# Shaping an antibody interface against a BrnT family toxin

Target, a bacterial BrnT family toxin: MKRQSDFEWDSEKDKSNQKKHGVSFALAQLAFLDEHRVILEDLEHSRDEKRYYCLGRIADGIMTVRFTYRQDKIKIIGAGYWRKGKQIYERENKIHG

Starting antibody Fv: VH: QVQLVQSGAEVKKPGASVKVSCKASGYTFTSYGINWMRQAPGQGLEWMGWIDPRNGSTTYADKFQGRVTFTLDTSISTAYMELSRLRSDDTAVYYCARGRYLVRGQLLLKWGQGTLVTVSS VL: DVVMTQSPLSLPVTLGQPASISCRSSQSLLHSDGLTYLHWYLQKPGQSPQLLIYLAPYEGWGVPDRFSGSGSGTDFTLKISRVEAEDVGVYYCMQSLQYPLTFGQGTKLEIK

A model of the two together, with the target as the first chain:
């Protein structure tokens, strides 16, 4: 099988995220399919390696996904349905619509 | 905005070859797979295979192995499908589609407008 | 290959009424990652297919709320709560769990 994924993650962080926030990273990757997604740099946590948020619609909610770029892949490091991320997503998309 | 624009309709005789182009715009060409499908008149959709623009790697459905070739010109963000030794039952509309690569498999998102290839004597 | 079987193949519907389309796969499309690799497309007359539902039950972007997807491992349903004139076309289910990617035969929805 010669499939290459655009996504990767640490399996232990995925398990922790499911326990803490009720979402898996497999689900979180779907935020990146939203053509209206919002990508923001996380300036507070971009010290040794730049970190980002992807804000994207999944089902009825706007998921906030924390990630980094690793070569040609997106490494997911956290995810949840957070109010601030929803507010930003709605503001950015209402300005264009 | 994402667009996939395909080459125009073709009429071919049996035994000939056809090469359909699919020009992508509005996104980073090397970030998504290009999948090829066809649809015979009045029939359903059939997947032919895909090509990974990052490395040129191809996967062909068994039915088309040996007759179809996918190629790229990354300098103009264009994918090509060439089908050889055409038969009348190759008459179909041929589609390209952008595939978002997931941890498992691909999601076919934007499709080109389709290219009618008619094979008749 | 995963065989996808749709029913009905022809679906005449009265405008404003609900519609339901069934899709069955020859093997489970639920992966151990918790996702179901089943998608629905609509091909309107003269157009290329467009995504309605991805990784069921998730609705595609810009898709009207009247479309919904449901189902379990091998049995899936697309529902339209109130059919509108622009819903005319052929509906396809498609699986992407394994290659080759495979489609159902299509369900032609018409207003009667």
């Amino acid at each position: 099988m010669k499939r290459q994924s655009d996504f990767e993650w640490d399996s232990e962080k995925d398990k922790s995220n499911q326990k803490k926030h009720g979402v898996s990273f497999a689900l979180a990757q779907l935020a990146f399919l939203d053509e209206h997604r919002v990508i923001l740099e996380d300036l507070e946590h971009s010290r040794d390696e730049k970190r980002y948020y992807c804000l994207g619609r999944i089902a009825d909610g706007i998921m906030t996904v924390r990630f980094t770029y690793r070569q040609d892949k997106i490494k997911i490091i956290g995810a949840g349905y957070w109010r601030k991320g929803k507010q930003i997503y709605e503001r950015e998309n209402k300005i264009h619509g | 905005q994402v667009q996939l624009v395909q080459s125009g309709a073709e009429v071919k005789k049996p035994g000939a070859s056809v090469k359909v182009s699919c020009k992508a715009s509005g996104y980073t060409f090397t970030s998504y797979g290009i999948n090829w499908m066809r649809q015979a008149p009045g029939q359903g959709l059939e997947w032919m295979g895909w090509i990974d623009p990052r490395n040129g790697s191809t996967t062909y459905a068994d039915k088309f192995q040996g007759r179809v070739t996918f190629t790229l010109d990354t300098s103009i963000s264009t994918a090509y499908m060439e089908l050889s030794r055409l038969r009348s039952d190759d008459t179909a509309v041929y589609y390209c589609a952008r595939g978002r690569y997931l941890v498992r498999g691909q999601l076919l998102l934007k499709w080109g407008q389709g290219t009618l290839v008619t094979v008749s004597s | 290959d995963v065989v996808m079987t749709q029913s009905p193949l022809s679906l005449p519907v009265t405008l404003g009424q609900p519609a339901s389309i069934s899709c069955r796969s020859s093997q489970s499309l639920l992966h151990s990652d918790g996702l179901t690799y089943l998608h629905w497309y609509l091909q309107k007359p003269g157009q290329s297919p467009q995504l309605l539902i991805y990784l069921a039950p998730y609705e595609g972007w810009g898709v009207p709320d009247r479309f919904s997807g449901s189902g379990s491992g091998t049995d899936f349903t697309l529902k339209i709560s109130r059919v509108e004139a622009e819903d005319v076309g052929v509906y396809y289910c498609m699986q992407s769990l394994q290659y080759p990617l495979t489609f159902g035969q299509g369900t032609k929805l018409e207003i009667k």

The site includes the target's N-terminal stretch around S5 and D6 and a largely hydrophobic helical face bearing A26, L30 and L33. Numbering is sequential along each chain, not an antibody scheme.

Nothing here is measured in a lab: structures and outcomes alike are computed predictions. Each candidate is built from and compared with the parent sequence, the best design so far.

## The N-terminal stretch and helical face

Problem: Heavy-chain R54 forms a salt bridge with target D6, and light-chain framework Y54 rests on target L30 and L33. What is the expected outcome of heavy-chain R to N at position 54 with light-chain Y to Q at position 54?

Solution: Predicted binding is severely impaired, and no reliable pose emerges. Losing the charge or the aromatic surface could be responsible.

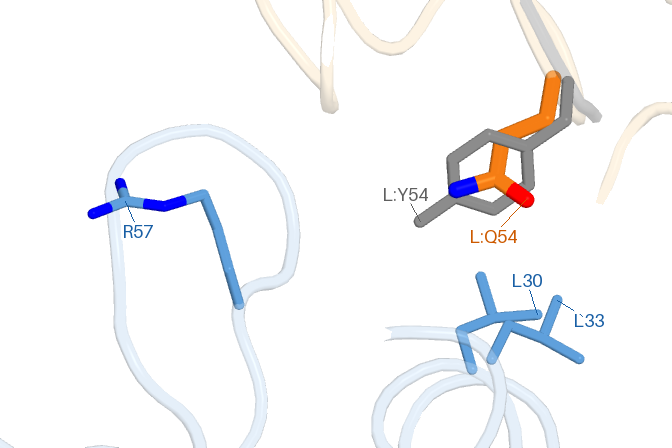
Light-chain Y to Q at position 54, overlaid on the parent pose, with the old side chain gray, the new orange, and target L30, L33 and R57 blue. Here and below, any dashes link polar atoms that lie close in one sampled model; some don't hold up in repeat predictions, and the text doesn't count them.

Problem: Heavy-chain Y101 in CDR-H3 lies against target R3, S5 and D6. Should Y to V at position 101 go into affinity maturation?

Solution: Yes; it greatly boosts predicted binding, and this candidate becomes the parent sequence. Valine gains backbone hydrogen bonds with target D6, and heavy-chain R100 gains a salt bridge to that aspartate. Removing the bulky ring probably lets the loop settle closer.

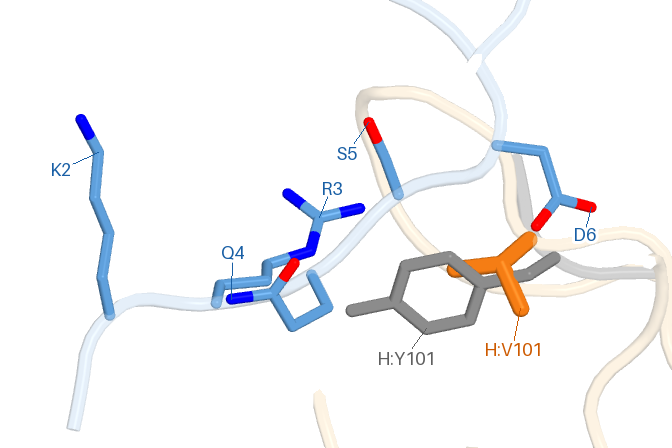
Heavy-chain Y to V at position 101, beside target K2 through D6.

Problem: Heavy-chain L107 in CDR-H3 contacts target L33, and light-chain D33 in CDR-L1 contacts target A26. Should I expect a boost from heavy-chain L to W at position 107 with light-chain D to W at position 33?

Solution: No, expect a steep decline. The antibody cannot be placed with confidence; either large ring may crowd the helical face.

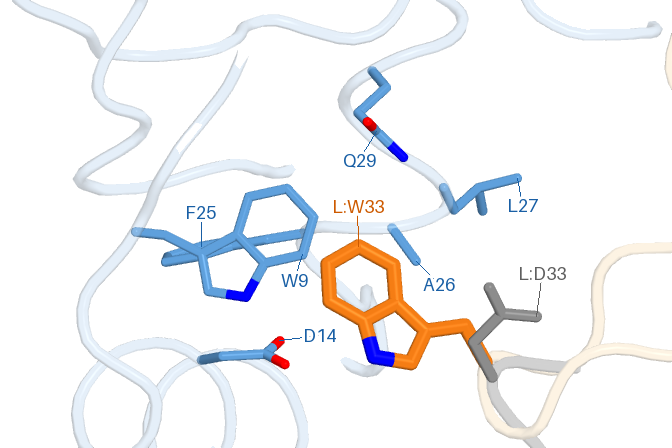
Light-chain D to W at position 33, overlaid on the parent pose near target F25, A26 and Q29.

Problem: Does heavy-chain L to Q at position 107, also at the target L33 contact, make a better or a worse binder?

Solution: A worse binder, by prediction. Glutamine keeps the contact, but its polar amide probably suits a leucine partner less well.

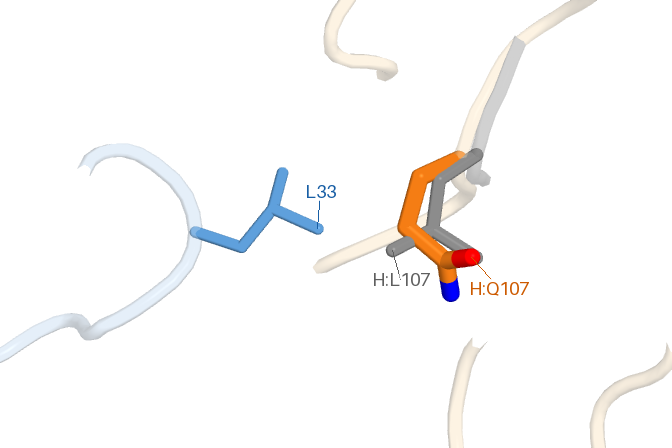
Heavy-chain L to Q at position 107, beside target L33.

Problem: Light-chain L35 in CDR-L1 sits against target A26. How is L to R at position 35 expected to fare?

Solution: Modelled binding is much weaker, with no dependable pose. A long, charged side chain is probably a poor match for alanine's small nonpolar surface.

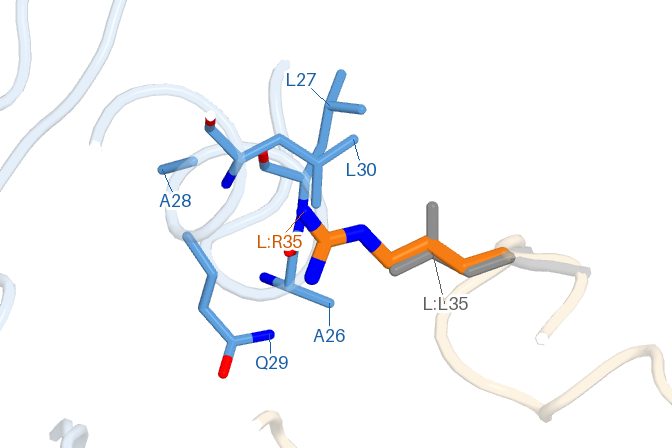
Light-chain L to R at position 35, overlaid on the parent pose near target A26 through L30.

## Around target D6, Q4 and L30

Problem: Heavy-chain R54 in CDR-H2 pairs with target D6 and hydrogen-bonds to the backbone of target S5 and D72. Does R to I at position 54 belong in affinity maturation?

Solution: No; it undermines predicted binding. The pose shifts, and isoleucine contacts target R3 instead. Nonpolar packing apparently cannot replace arginine's charge and hydrogen bonds.

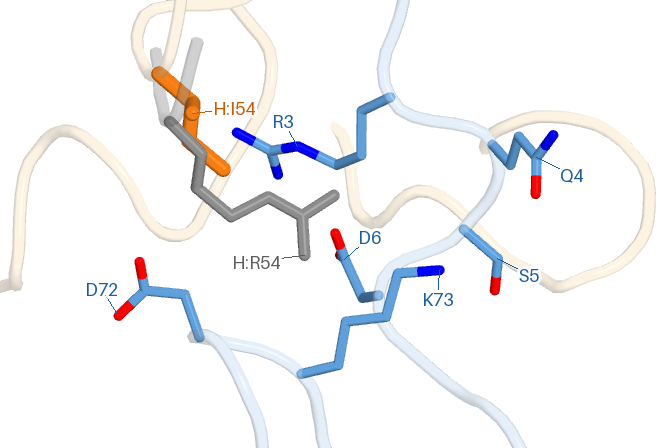
Heavy-chain R to I at position 54, near target R3, S5, D6 and D72.

Problem: Heavy-chain N55 grazes target Q4. Heavy-chain R100 pairs with target D6 and touches target F7 and L33, close to the like charge of target R37. Should I expect a boost from N to K at position 55 with R to M at position 100?

Solution: No, expect a large decline. Lysine still only grazes target Q4. Methionine contacts target F7, F32 and L33, but the salt bridge disappears, as does a hydrogen bond from heavy-chain V101 to target D6. That looser hold is a plausible cause, though neither replacement is tested alone.

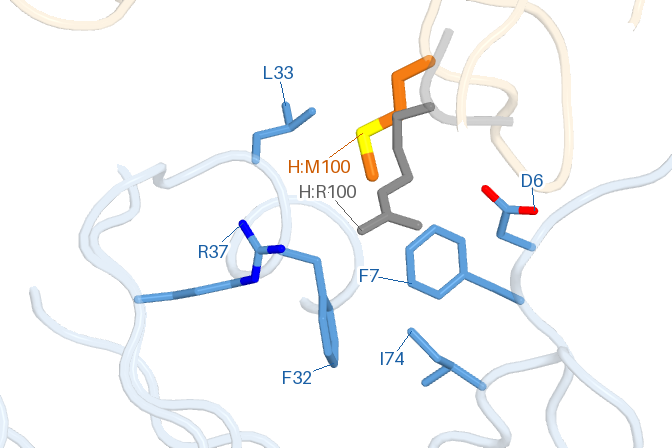
Heavy-chain R to M at position 100, near target D6, F7, F32, L33 and R37.

Problem: Heavy-chain W50 brushes target Q4, while light-chain Y58 in CDR-L2 covers target L30, I58 and A59. Is the binder better or worse with heavy-chain W to S at position 50 and light-chain Y to Q at position 58?

Solution: It is predicted to be far worse. The pose moves, serine makes no lasting contact, and glutamine just reaches target L27. Losing either broad aromatic surface may unseat the antibody.

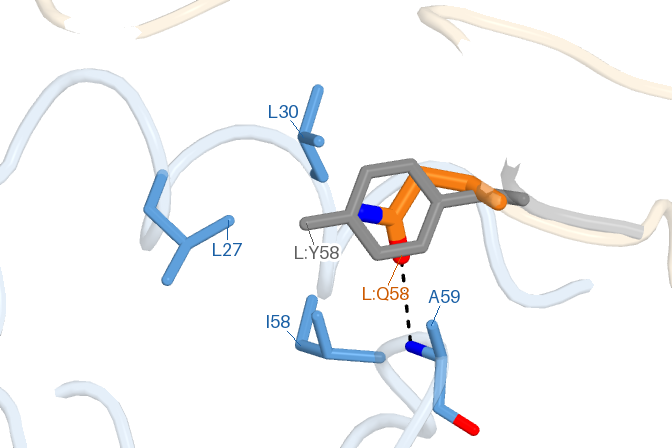
Light-chain Y to Q at position 58, near target L27, L30, I58 and A59.

Problem: Heavy-chain S57 in CDR-H2 lightly touches target Q4. What outcome is expected from S to R at position 57?

Solution: Predicted binding is comparable, so the parent sequence stays. Arginine lies more fully against target Q4, but that contact seems to add little.

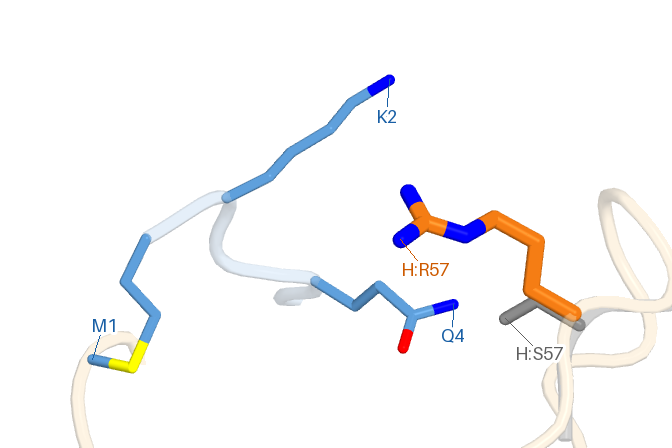
Heavy-chain S to R at position 57, near target M1, K2 and Q4.

## The heavy-chain loops

Problem: Heavy-chain V101 contacts target S5 and D6. Heavy-chain V103 touches target F7, W9 and Q29, with backbone hydrogen bonds to target R3 and Q29. Should V to Q at position 101 and V to H at position 103 enter affinity maturation?

Solution: Optional; predicted binding is about the same, and neither is carried forward. Glutamine keeps the backbone pairing with target D6. Histidine still meets target F7 and W9, with backbone hydrogen bonds to target S5 and Q29. Backbone bonding may explain this tolerance.

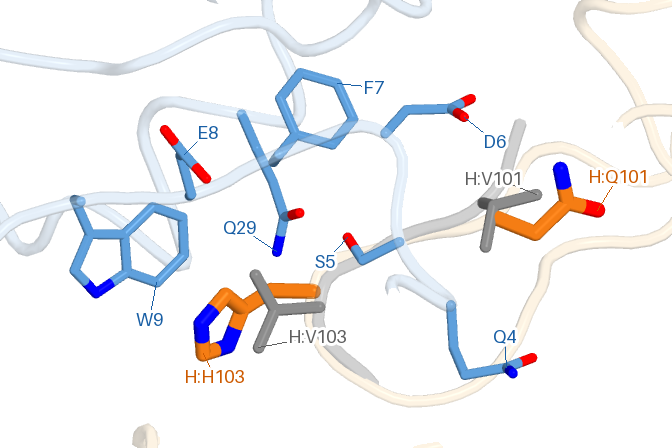
Heavy-chain V to Q at position 101 and V to H at position 103, near target S5, D6, F7, W9 and Q29.

Problem: Heavy-chain D52 skims target Q4, and heavy-chain G99 skims target D6. Should I expect D to N at position 52 with G to A at position 99 to boost binding?

Solution: Yes, a boost is predicted, and both join the parent sequence. Asparagine hydrogen-bonds to the side chain and backbone of target Q4, while alanine's contact remains marginal. The amide supplies a donor that aspartate lacks, and alanine may stiffen CDR-H3; either could contribute.

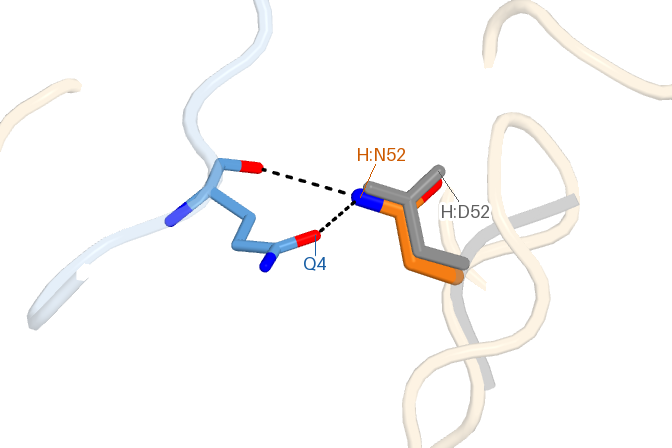
Heavy-chain D to N at position 52, beside target Q4.

Problem: Heavy-chain R54 still pairs with target D6. Could you assess whether R to Y at position 54 gives a better or a worse binder?

Solution: A worse one, as modelled. Tyrosine leans on target D72, the salt bridge is gone, and heavy-chain N52 and S57 lose hydrogen bonds to target Q4. As with isoleucine, the missing positive charge probably matters.

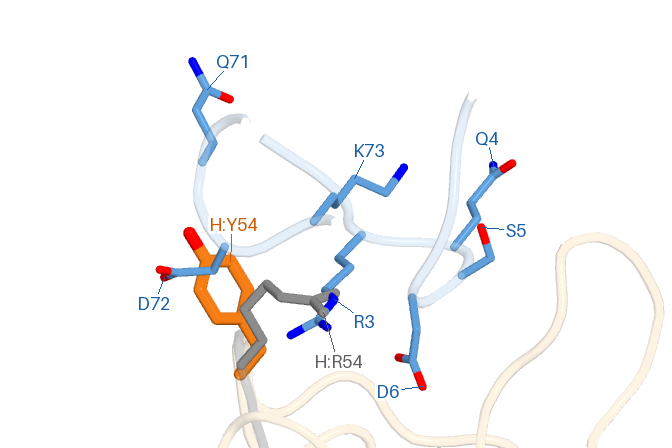
Heavy-chain R to Y at position 54, near target Q4, D6 and D72.

Problem: Heavy-chain L108 in CDR-H3 has no consistent target contact. What is the expected effect of L to I at position 108?

Solution: Predicted binding is impaired. Isoleucine makes no consistent contact either, so the contacts do not explain the decline.

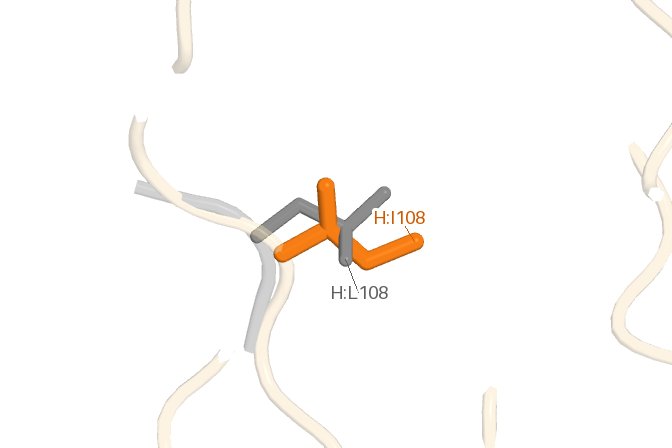
Heavy-chain L to I at position 108, with no target residue close enough to draw.

Problem: Heavy-chain R100 engages target D6, F7 and L33, and light-chain Y58 lies across target L27, L30, I58 and A59. Should affinity maturation include heavy-chain R to T at position 100 with light-chain Y to I at position 58?

Solution: No; computed binding falls sharply, leaving no trustworthy pose. The shorter side chains probably sacrifice the salt bridge and some packing, though their effects cannot be separated.

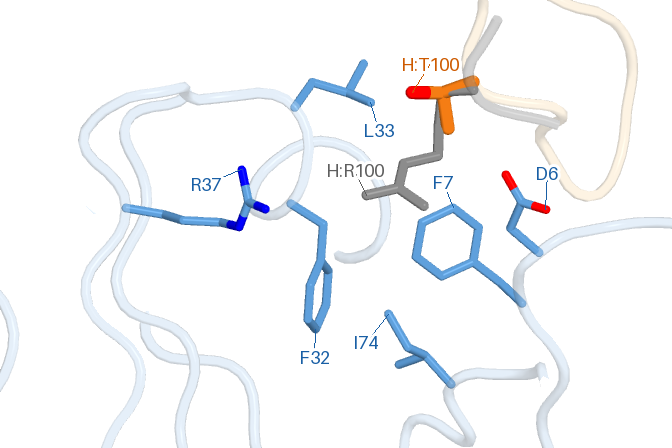
Heavy-chain R to T at position 100, with target D6, F7, L33 and R37.

Problem: Heavy-chain R104 in CDR-H3 makes no persistent target contact. Should I expect a boost from R to A at position 104?

Solution: Yes, a boost is predicted, and this candidate becomes the parent sequence. Alanine just brushes target M1, and heavy-chain R54 gains a hydrogen bond to the target S5 backbone. Removing a bulky positive group near the target's basic N-terminus may help, though the direct contacts explain little.

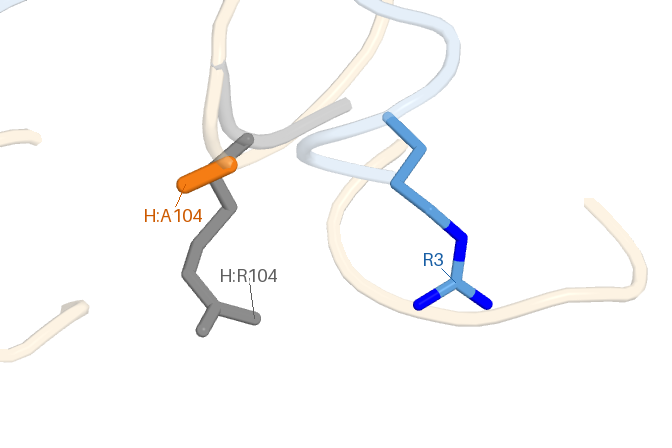
Heavy-chain R to A at position 104, near target R3.

## The whole interface

The best design overall is predicted to bind far better than the start, with a confidently modelled interface. It carries heavy-chain D to N at position 52, G to A at position 99, Y to V at position 101 and R to A at position 104.

Final sequence: VH: QVQLVQSGAEVKKPGASVKVSCKASGYTFTSYGINWMRQAPGQGLEWMGWINPRNGSTTYADKFQGRVTFTLDTSISTAYMELSRLRSDDTAVYYCARARVLVAGQLLLKWGQGTLVTVSS VL: DVVMTQSPLSLPVTLGQPASISCRSSQSLLHSDGLTYLHWYLQKPGQSPQLLIYLAPYEGWGVPDRFSGSGSGTDFTLKISRVEAEDVGVYYCMQSLQYPLTFGQGTKLEIK

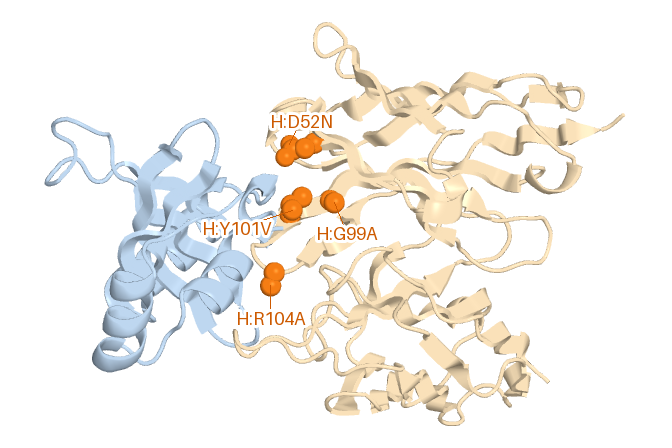
The final complex, with the target pale blue, the binder pale orange and side chains that differ from the start as orange spheres.

The predictions favor arginines at heavy-chain positions 54 and 100, both paired with target D6, and a side chain less bulky than tyrosine at heavy-chain position 101, whose backbone bonds to the same residue. They also favor heavy-chain N52, facing target Q4, together with heavy-chain A99, and small, neutral heavy-chain A104. Heavy-chain positions 57 and 103 appear more tolerant.

On the helical face, the predictions favor hydrophobic cover: leucines at heavy-chain position 107 and light-chain position 35 and, judging only from paired replacements, tyrosines at light-chain positions 54 and 58. They argue against polar or charged replacements at these contacts, against adding tryptophans at heavy-chain position 107 and light-chain position 33 together, and against assuming that a residue without steady contacts, such as heavy-chain L108, is free to change.